# Nanobody variants against a bacterial EAL domain-containing protein

Target, a bacterial EAL domain-containing protein: MQIKVEVSDELAMRLSSLQEQLPQILELGLREWSADVQSGFSGLADVLEFLANLPTPEEILALKPSEALQQHINNLLEKNRTVGLTPEEERSWQQYEYVEHLVRVAKAKALLKLKEAKE

Starting nanobody, numbered sequentially along the chain: EVQLVESGGRLVRTGGSLRLSCAASGDTRSIVVMGWFRQAPGKEREVVAEIYRVGGATWHADFVKGRFTISRDNAKNTVYLQMNSLKPEDTAVYYCAAVTLTGRWGLEEHWGQGTQVTVSS

All structures and changes in binding described here were computed, and none was measured.

## CDR2 and the target's C-terminal end

The nanobody edit p.Trp59Tyr was predicted to be harmless, with no gain over the starting parent. Tyrosine still lay against target Lys115 but lacked tryptophan's hydrogen bond to target Glu119, which suggested that this bond mattered little. Trp59 stayed.

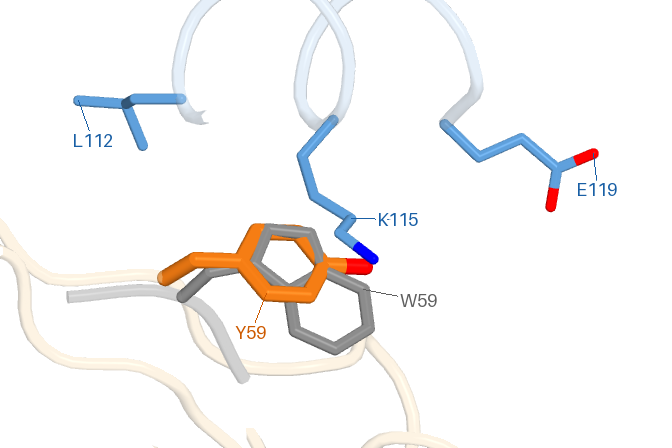
The p.Trp59Tyr edit, with the old side chain in gray, the new one in orange, and target Leu112, Lys115 and Glu119 in blue. In every panel, a dashed line is a polar contact in that particular model; some don't hold up in repeat predictions, and the text doesn't count them.

## CDR3 and the target loop around Pro65

With p.Trp105Phe, the nanobody was far less likely to bind, by the model. Trp105 had nestled among target Val47, Leu63, Lys64, Pro65, Leu69, Val99 and Val103, with a hydrogen bond to Tyr96 and a backbone hydrogen bond to Lys107. The mutant could not be placed reliably, perhaps because its smaller ring filled this largely hydrophobic pocket poorly.

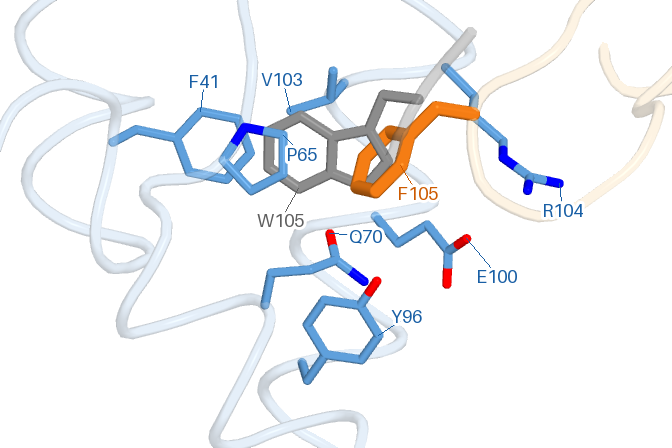
The p.Trp105Phe edit among target residues including Phe41, Pro65, Tyr96 and Val103.

The p.Arg104Trp edit was predicted to be severely damaging. Nanobody Arg104 had rested on target Pro65 and Gln70 and formed a salt bridge with Glu67. No dependable binding arrangement emerged for the mutant, so crowding by the rigid ring was only a possible explanation.

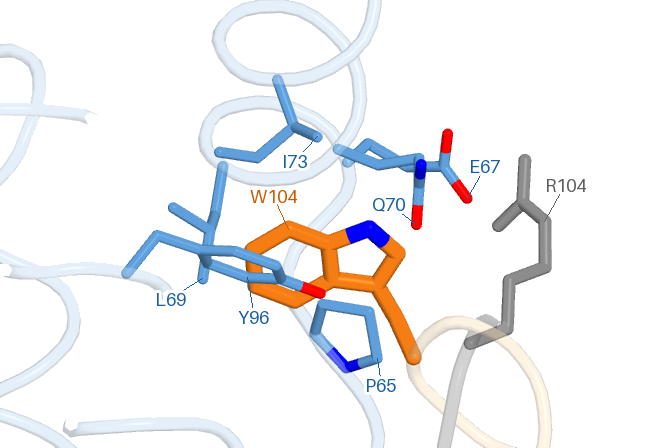
The p.Arg104Trp mutant laid onto the parent's pose, near target Pro65, Glu67 and Gln70.

For p.Arg104Ser, the predicted effect was strongly positive, and this mutant became the parent. Serine only grazed target Lys64, Pro65 and Gln70. The salt bridge was gone, as was the contact of nanobody Leu107 with target Lys107. These losses did not explain the gain, but together with the tryptophan result they suggested that the position had little room for bulk.

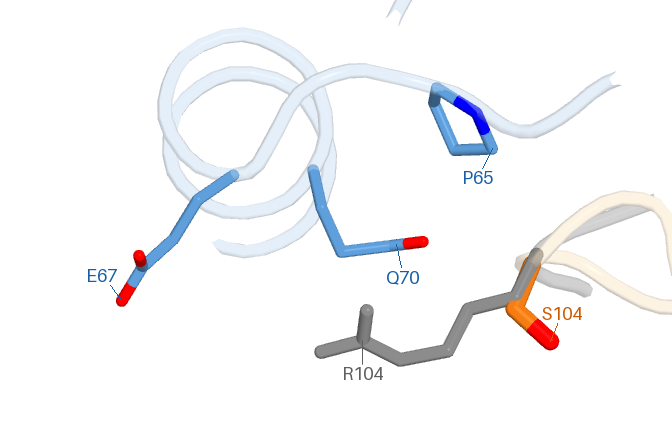
The p.Arg104Ser edit beside target Pro65, Glu67 and Gln70.

## CDR1 and CDR2 along the C-terminal helix

In CDR1, p.Val33Glu was expected to hurt badly. Val33 had only brushed target Leu111, and the mutant's position on the target was uncertain. A charge may have been costly to accommodate beside that nonpolar side chain.

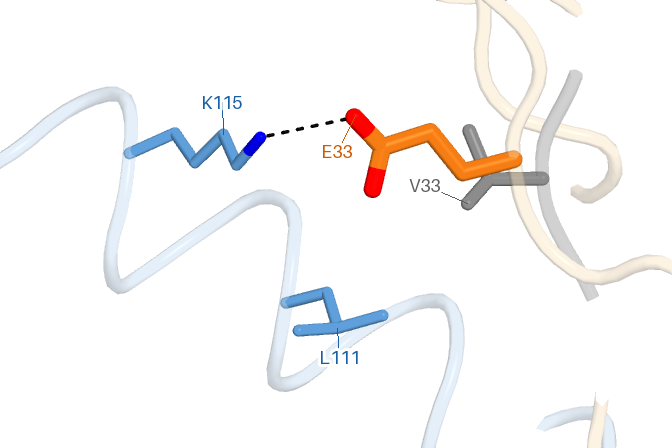
The p.Val33Glu edit with target Leu111 and Lys115.

The CDR2 edit p.Arg53Asn was predicted to be helpful and was carried forward with Ser104. Arg53 had held a positive charge close to target Arg104, whereas neutral asparagine made only glancing contact with target Val105 and Ala108. Relief of repulsion probably accounted for the benefit, which came even though nanobody Val54 lost its packing against target Val105.

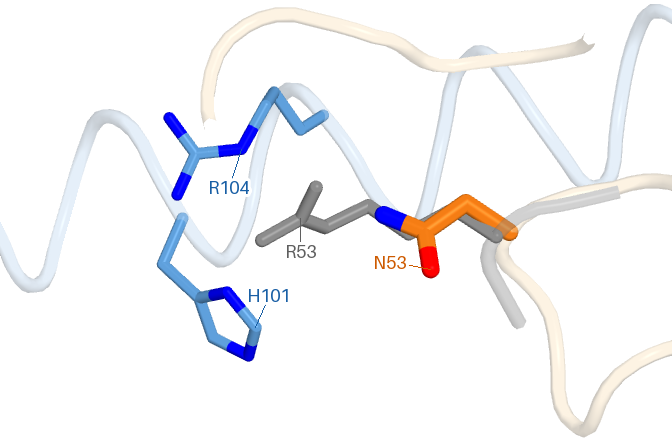
The p.Arg53Asn edit near target His101 and Arg104.

## The pocket around CDR3

The predicted effect of p.Trp105Val was strongly negative. The parent's tryptophan spanned the pocket from target Leu63 to Val103 and hydrogen-bonded to Tyr96. The mutant gave no trustworthy complex, and valine, although hydrophobic, was presumably too short to fill that space.

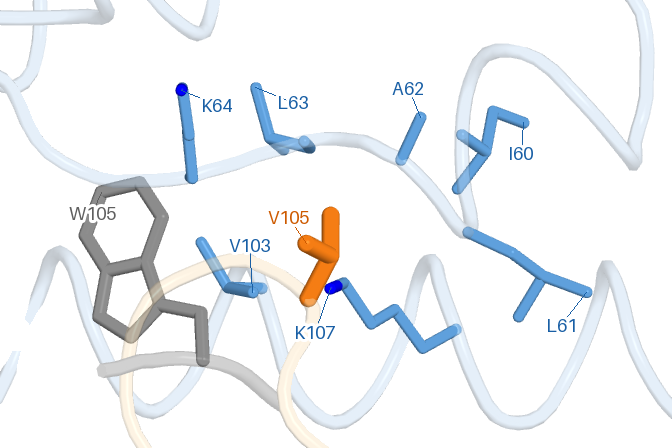
The p.Trp105Val mutant laid onto the parent's pose, with target residues including Leu63, Val103 and Lys107.

## CDR1 around target Arg104

The p.Arg29Lys edit was predicted to be tolerated and was not retained. Lysine kept the backbone hydrogen bond to target Arg104. It gave up a salt bridge to target Glu97 but also avoided the close approach to the positive charge of Arg104, so the effects may have cancelled.

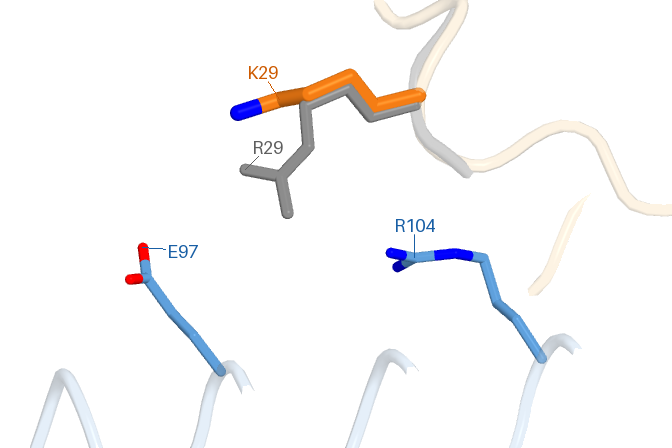
The p.Arg29Lys edit with target Glu97 and Arg104.

By the model, p.Ile31Trp left the nanobody about as likely to bind as the parent, which was kept. Both side chains merely skimmed target Arg104, so the added bulk apparently found nothing to engage.

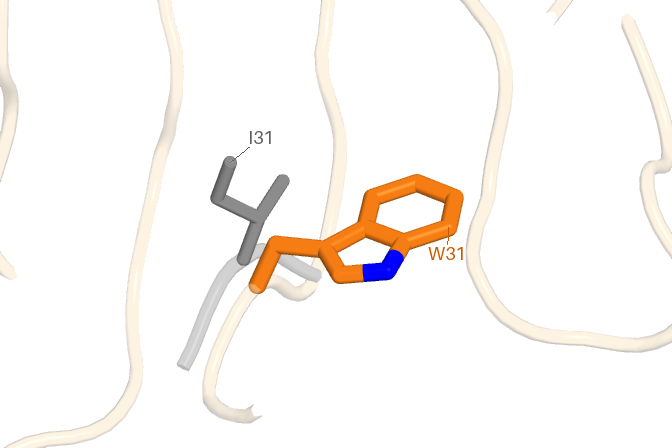
The p.Ile31Trp edit, with no target residue near enough to draw.

The p.Val32Ile edit was expected neither to help nor to hurt. Valine sat against target Arg104 and Ala108, and the larger isoleucine also reached Lys107 and Leu111. This broader contact brought no evident benefit, and Val32 remained.

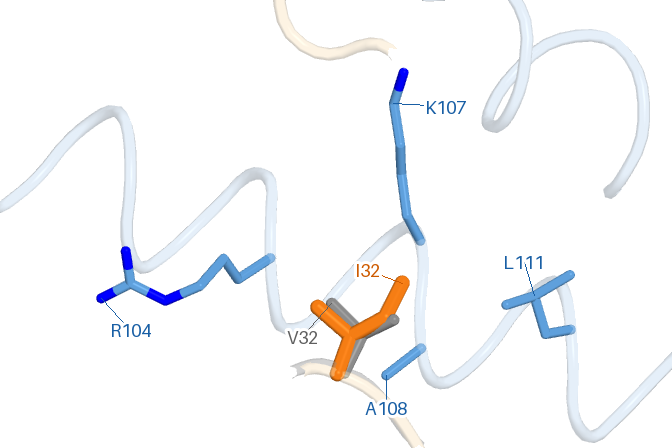
The p.Val32Ile edit against target Arg104, Lys107, Ala108 and Leu111.

## CDR3 between the target helices

Predicted to be advantageous, p.Gly103Arg joined Asn53 and Ser104 in the parent. Glycine had scarcely met target Gln70 and Tyr96. Arginine stretched along target Leu77 and Trp93, formed a salt bridge with Glu100 and made a backbone hydrogen bond to Gln70. Its long aliphatic stem and charged tip seemed to suit a nonpolar patch bordered by an acid.

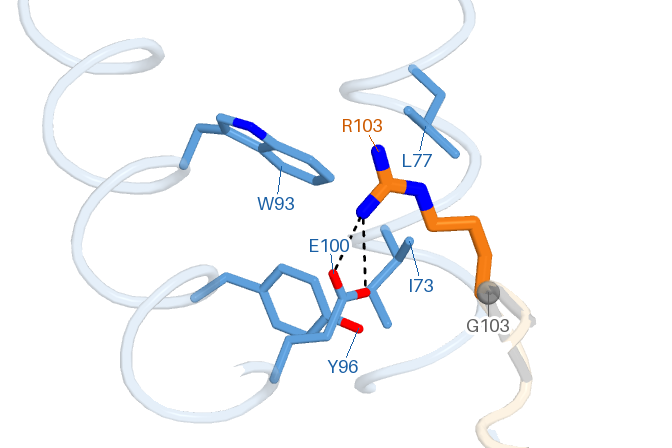
The p.Gly103Arg edit among target Ile73, Leu77, Trp93, Tyr96 and Glu100.

Repeated on this parent, p.Trp105Phe was predicted to be harmful. Phenylalanine contacted target Phe41, Pro65, Glu100 and Val103 and kept the backbone bond to Lys107. It lost the packing against target Val47, Leu63, Lys64, Leu69 and Val99 and, having no ring NH, the hydrogen bond to Tyr96. An aromatic ring alone appeared insufficient.

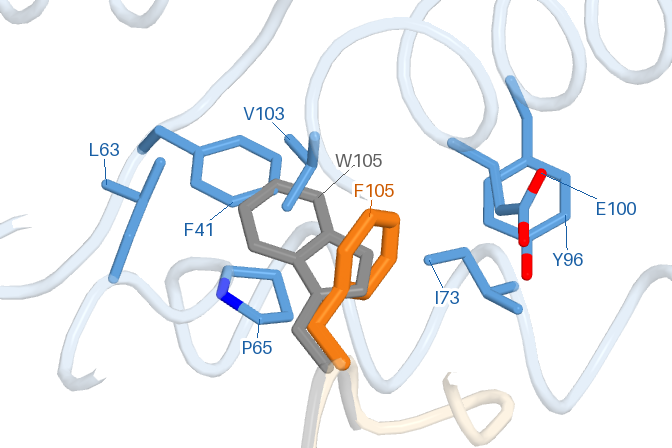
The p.Trp105Phe edit with target residues including Phe41, Leu63, Pro65 and Tyr96.

## The CDR2 edge near target Lys115

For p.Trp59Lys, the predicted effect was neutral, and the parent was unchanged. Lysine kept contact with target Lys115 and exchanged the interactions with Glu119 for packing against Leu112 and Glu116 and a salt bridge to the latter. This edge seemed to accept quite different chemistries.

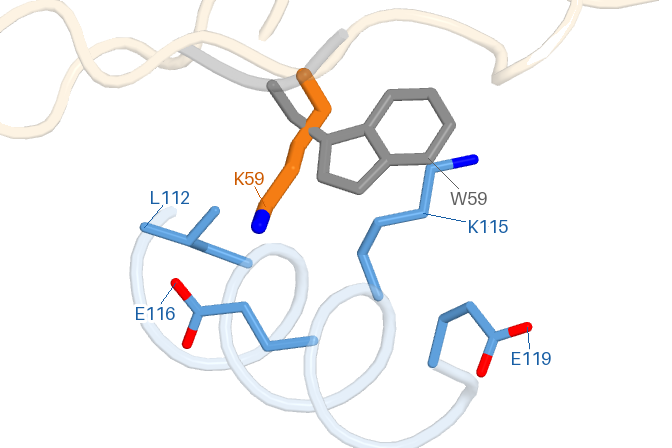
The p.Trp59Lys edit beside target Leu112, Lys115, Glu116 and Glu119.

## CDR3 around target Glu100

The p.Arg103Asp mutant was less likely to bind than the parent, by the model. Aspartate retained the backbone bond to target Gln70 and the contact with Leu77, but lost the Trp93 packing and the Glu100 salt bridge. Both its shorter reach and its reversed charge probably counted against it.

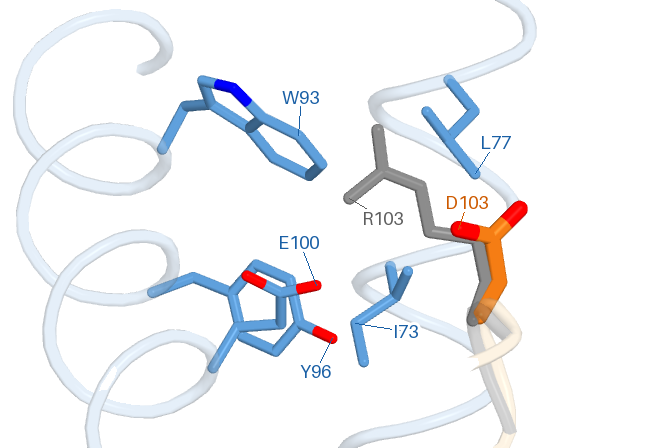
The p.Arg103Asp edit with target residues including Leu77, Trp93 and Glu100.

The p.Trp105Met edit was predicted to be highly damaging. Methionine touched target Phe41, Pro65, Tyr96, Glu100 and Val103 and kept the backbone bond to Lys107, but lost the Tyr96 hydrogen bond and much of the aliphatic pocket lining. The backbone bond of nanobody Arg103 moved from target Gln70 to Tyr96, and nanobody Arg29 lost its salt bridge to target Glu97. A flexible chain apparently could not seat the loop as the broad indole ring did.

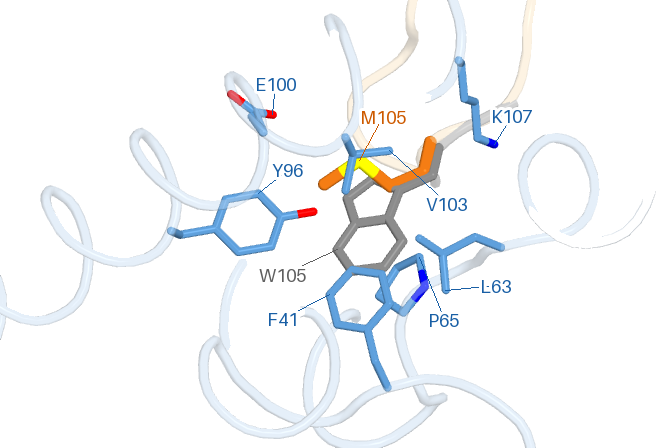
The p.Trp105Met edit among target residues including Phe41, Pro65, Tyr96 and Val103.

The edit p.Thr102Lys was expected to hurt. Threonine had lightly touched target Glu100, yet lysine found no lasting partner, even with that acid nearby. The salt bridge of nanobody Arg29 to target Glu97 and the backbone bond of nanobody Arg103 to target Gln70 disappeared, pointing to an indirect disturbance.

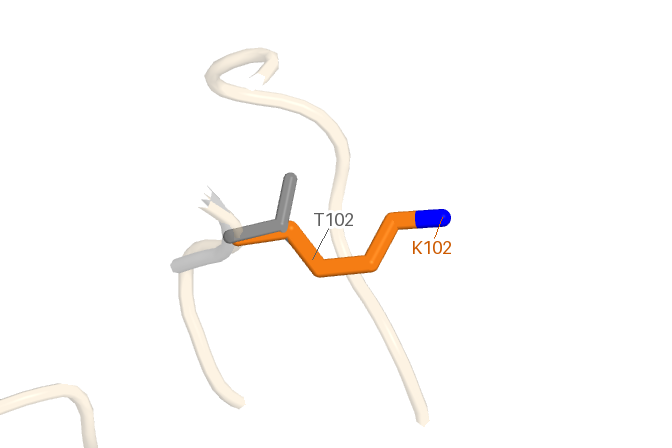
The p.Thr102Lys edit, with no target residue close enough to show.

## CDR2 against target Leu111 and Leu112

The predicted effect of p.Tyr52His was negative. Both rings lay against target Leu111 and Leu112, but in the mutant nanobody Val54 no longer packed against target Lys109, and nanobody Arg29 lost its salt bridge to target Glu97. The smaller, more polar histidine may have been a poorer cover for the leucines.

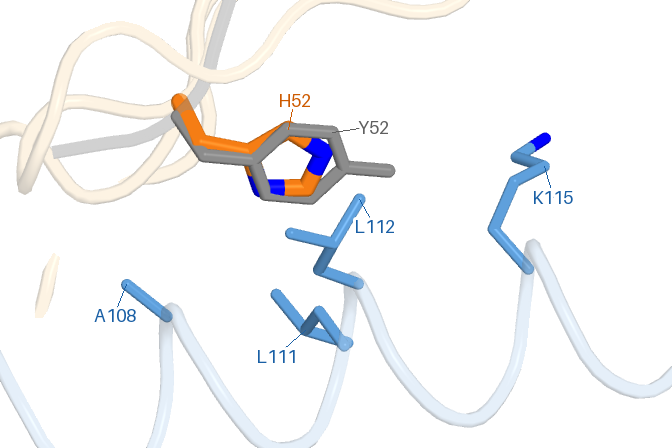
The p.Tyr52His edit beside target Ala108, Leu111, Leu112 and Lys115.

## The whole interface

The best design of the series was p.Arg53Asn + p.Gly103Arg + p.Arg104Ser. By the model, it was far more likely to bind than the starting nanobody, and its interface was predicted with confidence.

Its sequence: EVQLVESGGRLVRTGGSLRLSCAASGDTRSIVVMGWFRQAPGKEREVVAEIYNVGGATWHADFVKGRFTISRDNAKNTVYLQMNSLKPEDTAVYYCAAVTLTRSWGLEEHWGQGTQVTVSS

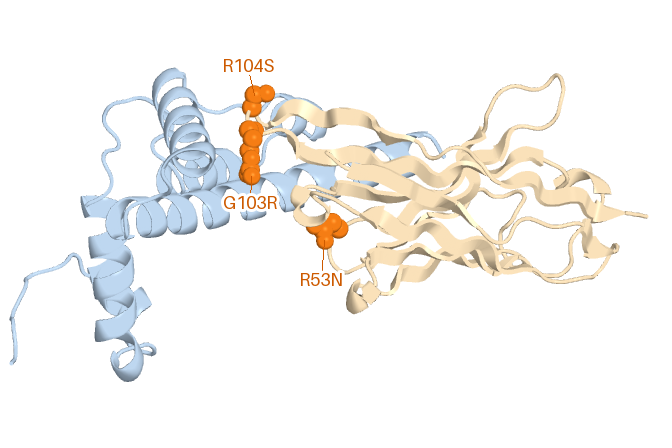
The final complex, with the target in pale blue, the nanobody in pale orange, and side chains that differ from the start as orange spheres.

The predictions favored a binder anchored by CDR3. That meant tryptophan at 105 to fill the hydrophobic pocket and hydrogen-bond to target Tyr96, a small residue such as serine at 104, and a long, positive arginine at 103 to reach target Trp93 and Glu100. In CDR2 they favored tyrosine at 52 against target Leu111 and Leu112, next to a neutral asparagine at 53. Nanobody Leu101 also packed along the C-terminal helix, and nanobody Glu50 paired with target Lys115, though neither was varied.

Binder positions 29, 31, 32 and 59 accepted the alternatives tried without gain. The predictions argued against smaller replacements for Trp105, bulk at 104, an acid at 33 or 103, lysine at 102, histidine at 52, and a positive charge at 53 facing target Arg104.